# Side-chain substitutions in a nanobody against a bacterial plasmid stabilization protein

Target, a bacterial plasmid stabilization protein: MIIEFLDEAEQELFEAAYWYESKEAGLGIRFRNEIFHILNRIIDDPLLWRERTGGYRRVNCLIFPYFVPFFIRGNKIIIAAIAHDHRKPGYWKSRA

Starting nanobody, numbered sequentially along its chain: EVQLVESGGGLVQAGGSLRLSCVASGITVATDYMAWYRQPPGNERDWVATILRRIPNYADSVKGRFTVSRDNAKNTLYLQMNSLEPEDTATYYCWDRNRKIWGQGTLVTVSS

In silico complex, binder last:
Amino acid sequence: MIIEFLDEAEQELFEAAYWYESKEAGLGIRFRNEIFHILNRIIDDPLLWRERTGGYRRVNCLIFPYFVPFFIRGNKIIIAAIAHDHRKPGYWKSRA
Amino acid sequence: EVQLVESGGGLVQAGGSLRLSCVASGITVATDYMAWYRQPPGNERDWVATILRRIPNYADSVKGRFTVSRDNAKNTLYLQMNSLEPEDTATYYCWDRNRKIWGQGTLVTVSS
Repeated sequence: MIIEFLDEAEQELFEAAYWYESKEAGLGIRFRNEIFHILNRIIDDPLLWRERTGGYRRVNCLIFPYFVPFFIRGNKIIIAAIAHDHRKPGYWKSRA
Repeated sequence: EVQLVESGGGLVQAGGSLRLSCVASGITVATDYMAWYRQPPGNERDWVATILRRIPNYADSVKGRFTVSRDNAKNTLYLQMNSLEPEDTATYYCWDRNRKIWGQGTLVTVSS
């Protein structure tokens, strides 16, 4: 399957990593490393993650208050957001 | 018929620089999930760097010395390698993770 990273998700990753780096040198890099680790887990076994109401799946970060919501559409895995836990629930659902 | 062709490897003295190229066909380098790996003599392939869209990620061993970039007009992925050390000696491979396609590799030898 093919990962498609939406523009909005890319921007959210960039902004979160930048914010963390501004708080502690190297923390933004650790955040990006965890997101790339999550993306690798998704592409390797996308059906491992249960489908939720609204037709999406998600992977939570281990130590950051973020998660990665994604949709499966044919042979594509659509990464809809790099979402903070405390933002409006489902704000990214209209993107897919 | 996705193809990845690496070039730019060679012999360089410690402290030197090289730029590797990975010319792609059958994919769009700008949007694909791509990586550089390296295989030191007698060892397994090690991850070096990943790029997705405009966001790079680097192995700790190469941070600050290596830079991944693209030229979308030439559909080419680059690895700029500065401050090379003998431990950087390896065959370097371009990898498209979406397509699971490897290039043929290009040999980099760093002499002391």

All structures and outcomes were computed rather than measured, with the effect of each substitution inferred from a prediction of the complex.

## Y33L+R99G

The first variant, Y33L+R99G, was predicted to impair binding. In the starting design, Y33 of CDR1 lay against target F36 and hydrogen-bonded to target N40, while R99 of CDR3 only grazed target I2. The variant could not be placed reliably on the target. Losing the tyrosine's ring and hydroxyl was a plausible cause, although glycine may also have loosened CDR3.

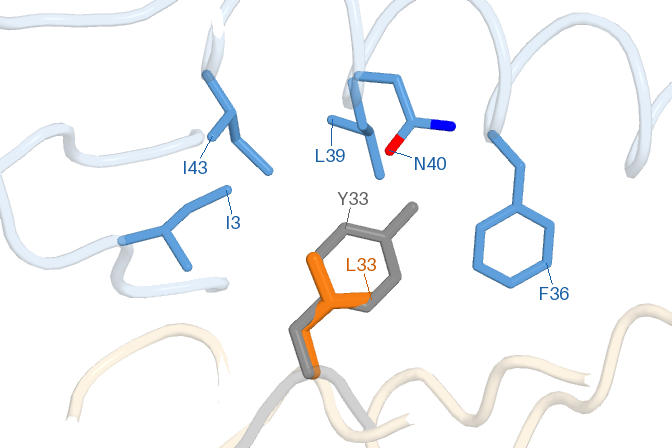
Y33L near target I3, F36, N40 and I43, with the old side chain in gray, the new one in orange and target residues in blue. Here and below, any dashes link polar atoms that lie close in one sampled model; the text counts only contacts that most of the models share.

## I55M

I55M left predicted binding essentially unchanged and was not kept. In CDR2, I55 had rested against target E10, L13, R32 and F36. Methionine gave up R32 but reached target F5 and F14. This largely nonpolar patch appeared to accommodate a longer, flexible side chain without rewarding it.

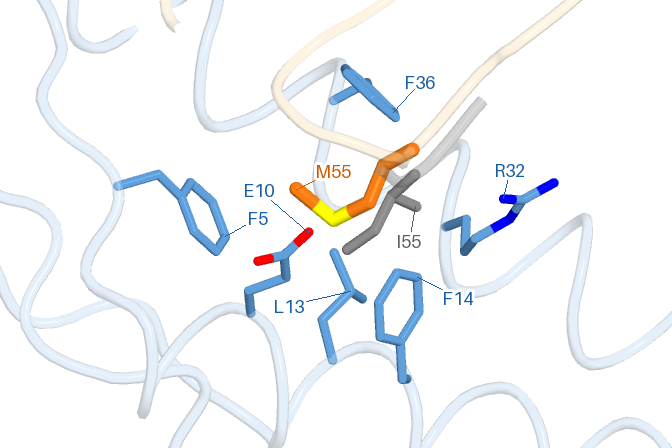
I55M among target F5, E10, L13, F14, R32 and F36.

## R54E+I55F

A large predicted loss followed R54E+I55F. In CDR2, R54 had held target E10 through a salt bridge and a hydrogen bond from its own backbone. No dependable arrangement emerged for the variant. Glutamate may have been repelled by E10, and a rigid phenyl ring may have fitted poorly where isoleucine and methionine had both been accepted.

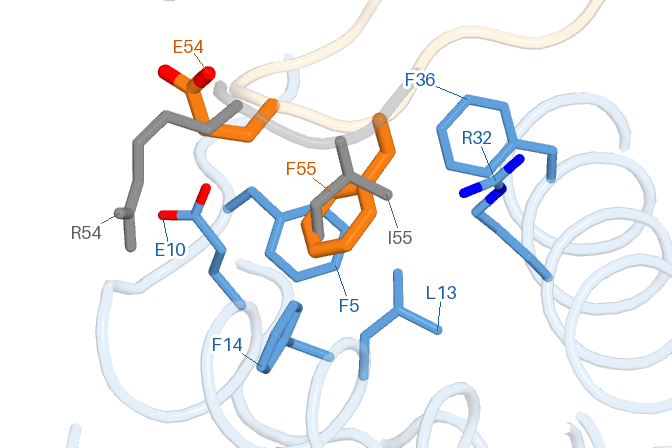
R54E+I55F beside target E10, L13, F14 and F36.

## R54T+N98D

R54T+N98D underperformed severely in silico. Threonine removed the charge that had paired with target E10. In CDR3, N98 had touched target I2 and hydrogen-bonded to the backbone of target I3, and aspartate replaced its neutral amide with a charge that is costly to bury. The modelled complex was too uncertain to show which substitution mattered.

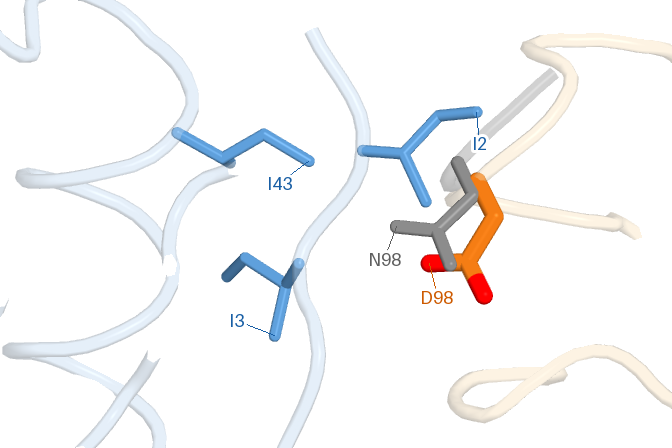
N98D near target I2, I3 and I43, with the variant laid onto the earlier design's pose.

## R54N

On its own, R54N made no appreciable difference in silico, and the starting design remained the baseline. Asparagine lost the salt bridge to target E10 but preserved the backbone hydrogen bond, while binder Y33 gained contact with target I3. The positive charge at position 54 therefore seemed dispensable in this background.

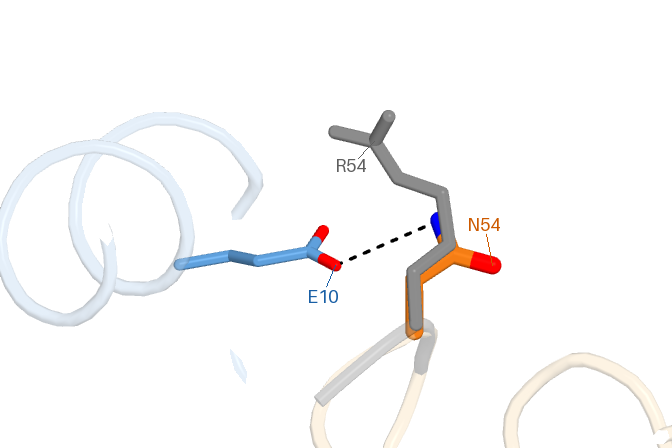
R54N next to target E10.

## R54K+N98L

The modelled interface deteriorated with R54K+N98L. Lysine retained a positive charge suited to target E10, whereas leucine had no polar group to offer the backbone of target I3. The variant lacked a trustworthy binding geometry. The tolerance of R54N cast suspicion on N98L, though the pair did not isolate it.

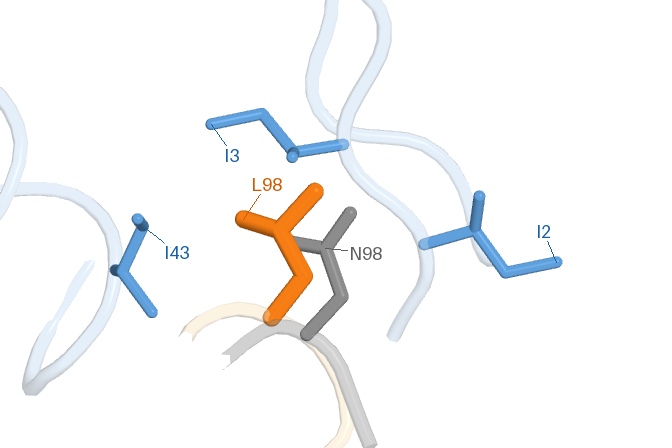
N98L beside target I2, I3 and I43.

## T28D+N57Q

T28D+N57Q was predicted to improve binding and became the baseline. Position 28 in CDR1 had no persistent target contact before or after. In CDR2, Q57 kept the hydrogen bond to target N33 and the contact with target F36, and now also packed against N33. The backbone of binder P56 lost its hydrogen bond to target R32. Glutamine's extra methylene may have let the amide settle more closely against the helix, but an indirect contribution from D28 could not be excluded.

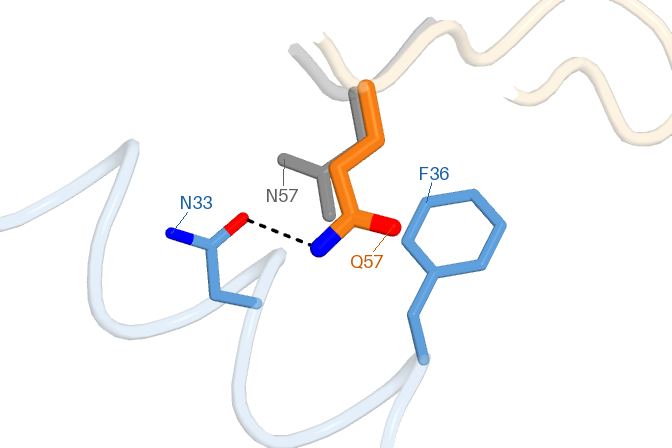
N57Q alongside target N33 and F36.

## Y33F+I55L+P56I

Y33F+I55L+P56I outperformed the baseline in silico, and all three substitutions were carried forward. F33 gave up the hydrogen bond to target N40, stayed against target I3 and F36, and added target I43. L55 kept target L13 and F36 while exchanging E10 for R32. I56, like the proline before it, only skimmed the surface.

Elsewhere, binder L52 left target F36, and binder Q57 lost its hydrogen bond to target N33. A better nonpolar fit may have outweighed the lost hydrogen bonds, or removing proline may have relaxed CDR2.

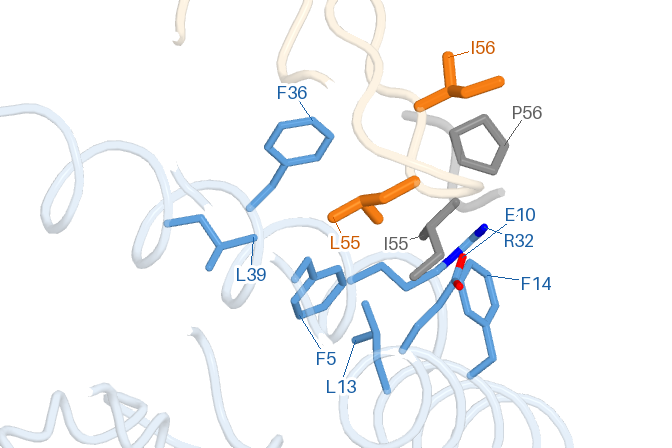
I55L+P56I near target E10, L13, R32 and F36.

## R53I

R53I was predicted to diminish binding sharply. R53 in CDR2 had formed salt bridges with target D7 and E10, hydrogen-bonded to the backbone of target F5, and lain against F5 and E10. With isoleucine, no credible docking remained. A short hydrocarbon side chain could supply neither the charge nor the hydrogen bond, which suggested that this arginine was an anchor, unlike its neighbor R54.

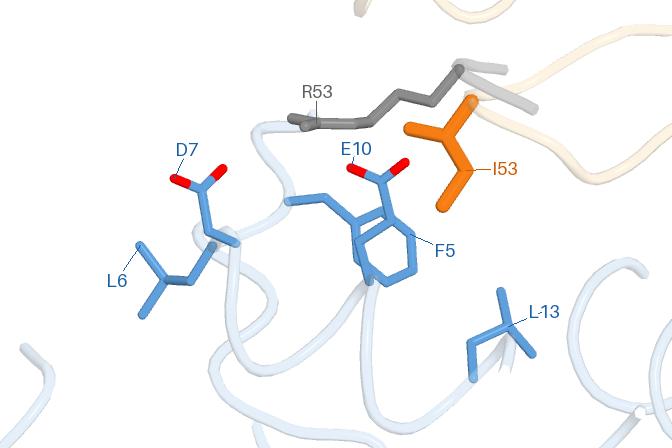
R53I beside target F5, D7 and E10.

## L55I+R99N

The pair L55I+R99N brought a predicted loss. I55 retained target L13 and F36 but traded R32 for F14, and N99 only brushed target I2, against which arginine had packed. Binder F33 reached target L39, and binder L52 and Q57 recovered their contacts with target F36 and N33, respectively. These additions apparently did not offset the altered branching at position 55 or the looser contact at 99.

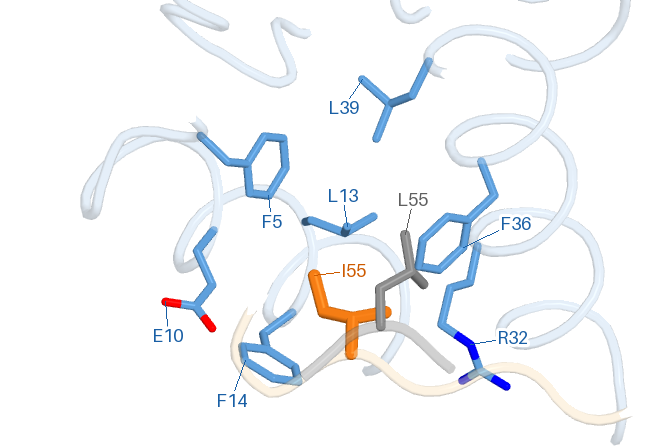
L55I among target L13, F14, R32 and F36.

## M34L

M34L was predicted to boost binding and joined the baseline. Neither methionine nor leucine at this CDR1 position made lasting contact with the target, so the contacts did not explain the gain. This residue usually points into a nanobody's core, where leucine might have adjusted the support for the adjacent F33.

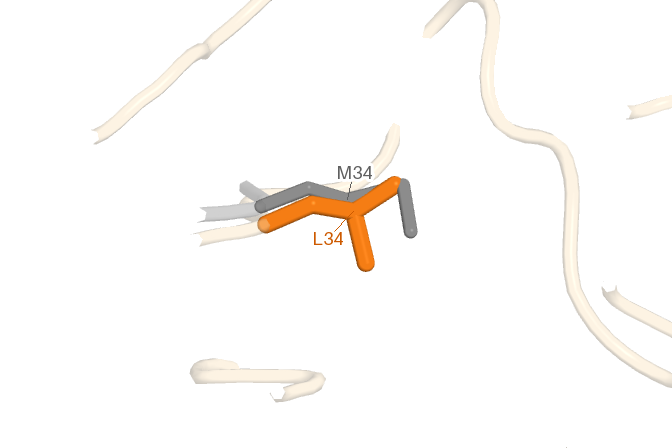
M34L in the binder, with no target residue close enough to be drawn.

## I51V+N98T

I51V+N98T underperformed in silico. In CDR2, V51 lost the marginal contact that isoleucine had made with target F36. T98 lay against target I2, I3 and I43 but no longer hydrogen-bonded to the I3 backbone. Added packing may have been a poor exchange for that bond, although the smaller residue at 51 could also have disturbed CDR2.

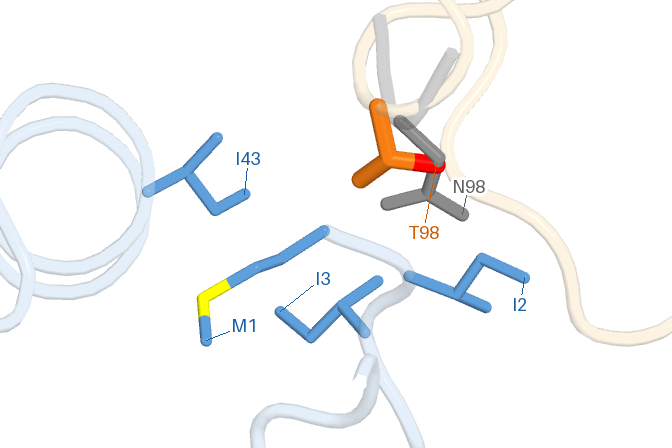
N98T near target M1, I2, I3 and I43.

## F33L+Q57F

With F33L+Q57F, the modelled interface deteriorated. L33 kept target I3 but lost F36 and I43. F57 lay against target R32 and F36, both of which binder L55 relinquished. New contacts from binder W47 to target F36, L52 to target I3 and the I56 backbone to target R32 did not compensate. Leucine may have been too small at 33, and the new ring may have displaced useful packing.

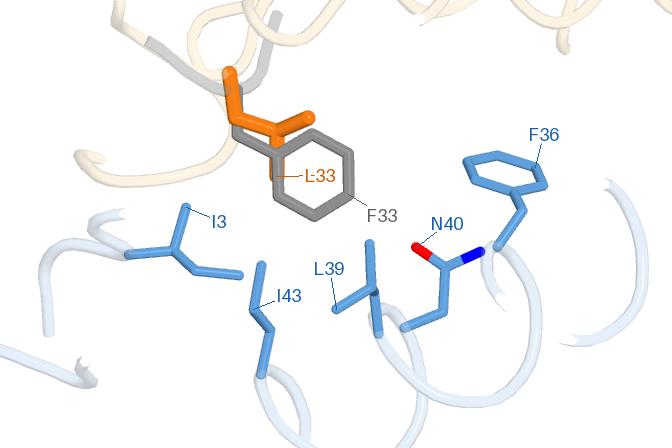
F33L facing target I3, F36 and I43.

## N98V

The single substitution N98V produced a large predicted loss. Valine touched target M1, I2, I3 and I43, but the hydrogen bond to the I3 backbone disappeared. Binder F33 also lost target I3, and binder R99 lost target I2, although binder Q57 regained its bond to target N33. Asparagine thus appeared to align the binder with the target's N-terminal strand in a way that a branched, nonpolar residue could not.

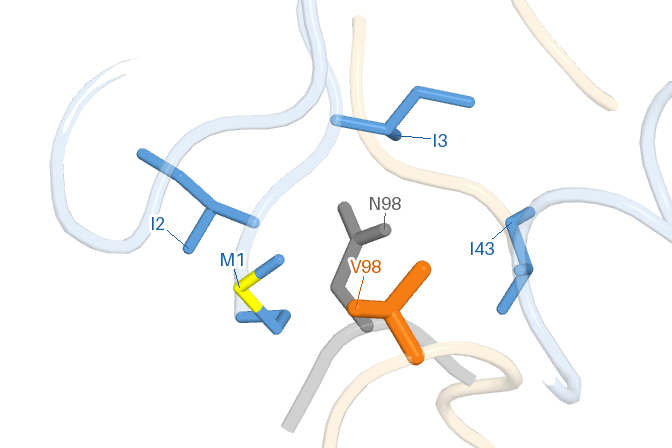
N98V against target M1, I2, I3 and I43.

## L55I+I56T+N98D

L55I+I56T+N98D was predicted to impair binding severely. In the baseline, L55 now contacted target F5, L13, F14, R32 and F36, and isoleucine kept these and added target E10. The T56 backbone hydrogen-bonded to target R32, and D98 retained both target I2 and the bond to the I3 backbone. The contacts therefore did not account for the result. One possibility was the cost of partly burying a carboxylate at position 98.

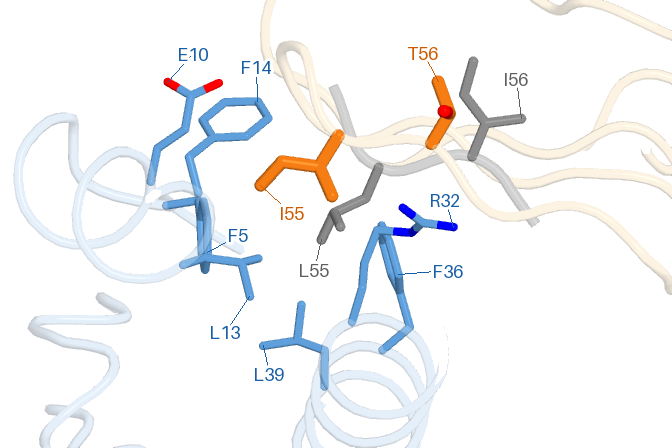
L55I+I56T near target F5, E10, L13, F14, R32 and F36.

## R54Q+R99Q

R54Q+R99Q underperformed the baseline in silico. R54 had formed a salt bridge with target E10 and packed against E10 and F14. Glutamine instead hydrogen-bonded to the E10 backbone and lay against target L13 and F14, while binder L55 lost F14. Q99 kept only a faint contact with target I2. Since R54N had earlier been tolerated, rearranged packing or the change at 99 seemed a likelier cause than the missing salt bridge alone.

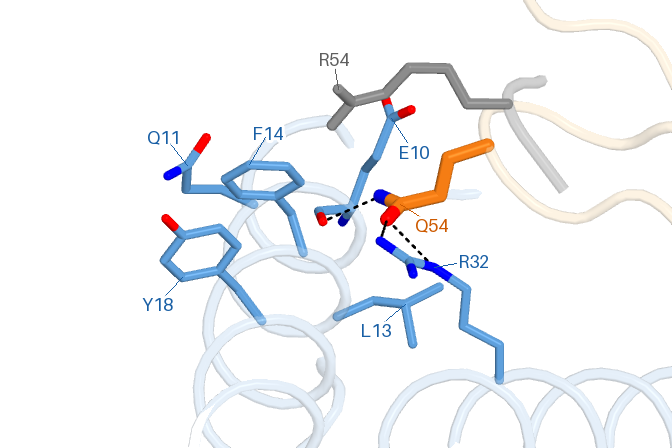
R54Q beside target E10, L13 and F14.

## F33W+L55I+I56F

F33W+L55I+I56F was predicted to diminish binding. W33 kept target I3, F36 and I43 and extended to L39 and N40. I55 lost target F5 and R32, and F56 stayed peripheral, grazing target R32 instead of F36. The broader reach of tryptophan did not rescue the variant, perhaps because its bulk shifted the binder or because packing at 55 had thinned.

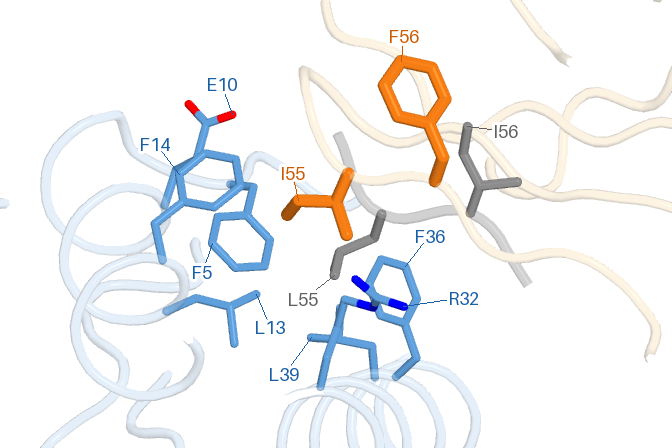
L55I+I56F near target F5, L13, F14, R32 and F36.

## The resulting design: T28D+Y33F+M34L+I55L+P56I+N57Q

The best design was the baseline established by M34L. It far outperformed the starting nanobody in silico, although its interface was predicted with only moderate confidence.

Final sequence: EVQLVESGGGLVQAGGSLRLSCVASGIDVATDFLAWYRQPPGNERDWVATILRRLIQYADSVKGRFTVSRDNAKNTLYLQMNSLEPEDTATYYCWDRNRKIWGQGTLVTVSS

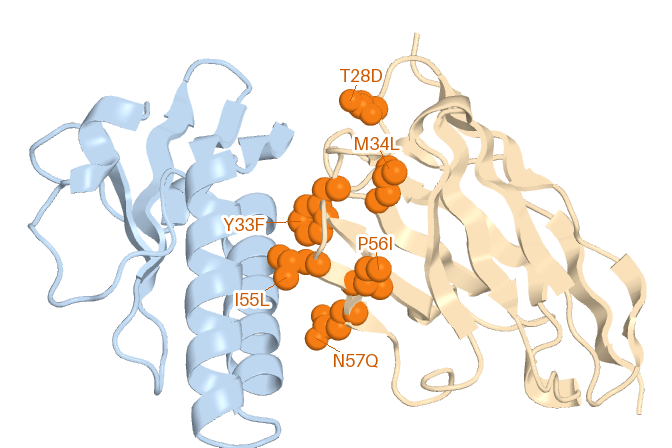
The whole final complex, with the target in pale blue, the binder in pale orange and the side chains that differ from the start as orange spheres.

## What the predictions favored

The predictions favored two polar anchors on the target's N-terminal strand. Binder R53 joined the backbone of target F5 to the acidic pair D7 and E10, and the neutral amide of binder N98 lay at the backbone of target I3. Binder R97 engaged target N40 and D44 but was never varied.

Nonpolar packing centered on target F36. The preferred combination placed binder F33 against target I3, F36 and I43, and binder L55 in the patch around target F5, L13 and F14, with binder T50 and Q57 also meeting F36. The substitutions at 33, 55 and 57 arrived in groups, so their individual value remained uncertain. Leucine at binder position 34 helped without steady target contact, and position 54 accepted asparagine in place of arginine.

The clearest changes to avoid were branched, nonpolar replacements of binder R53 or N98. Every variant that altered N98 or R99, put leucine or tryptophan at 33, or restored isoleucine at 55 also gave a predicted loss, mostly in combination with other substitutions. Additional contacts were no guarantee of a predicted gain, and the favored designs kept both polar anchors while refining the nonpolar fit beside them.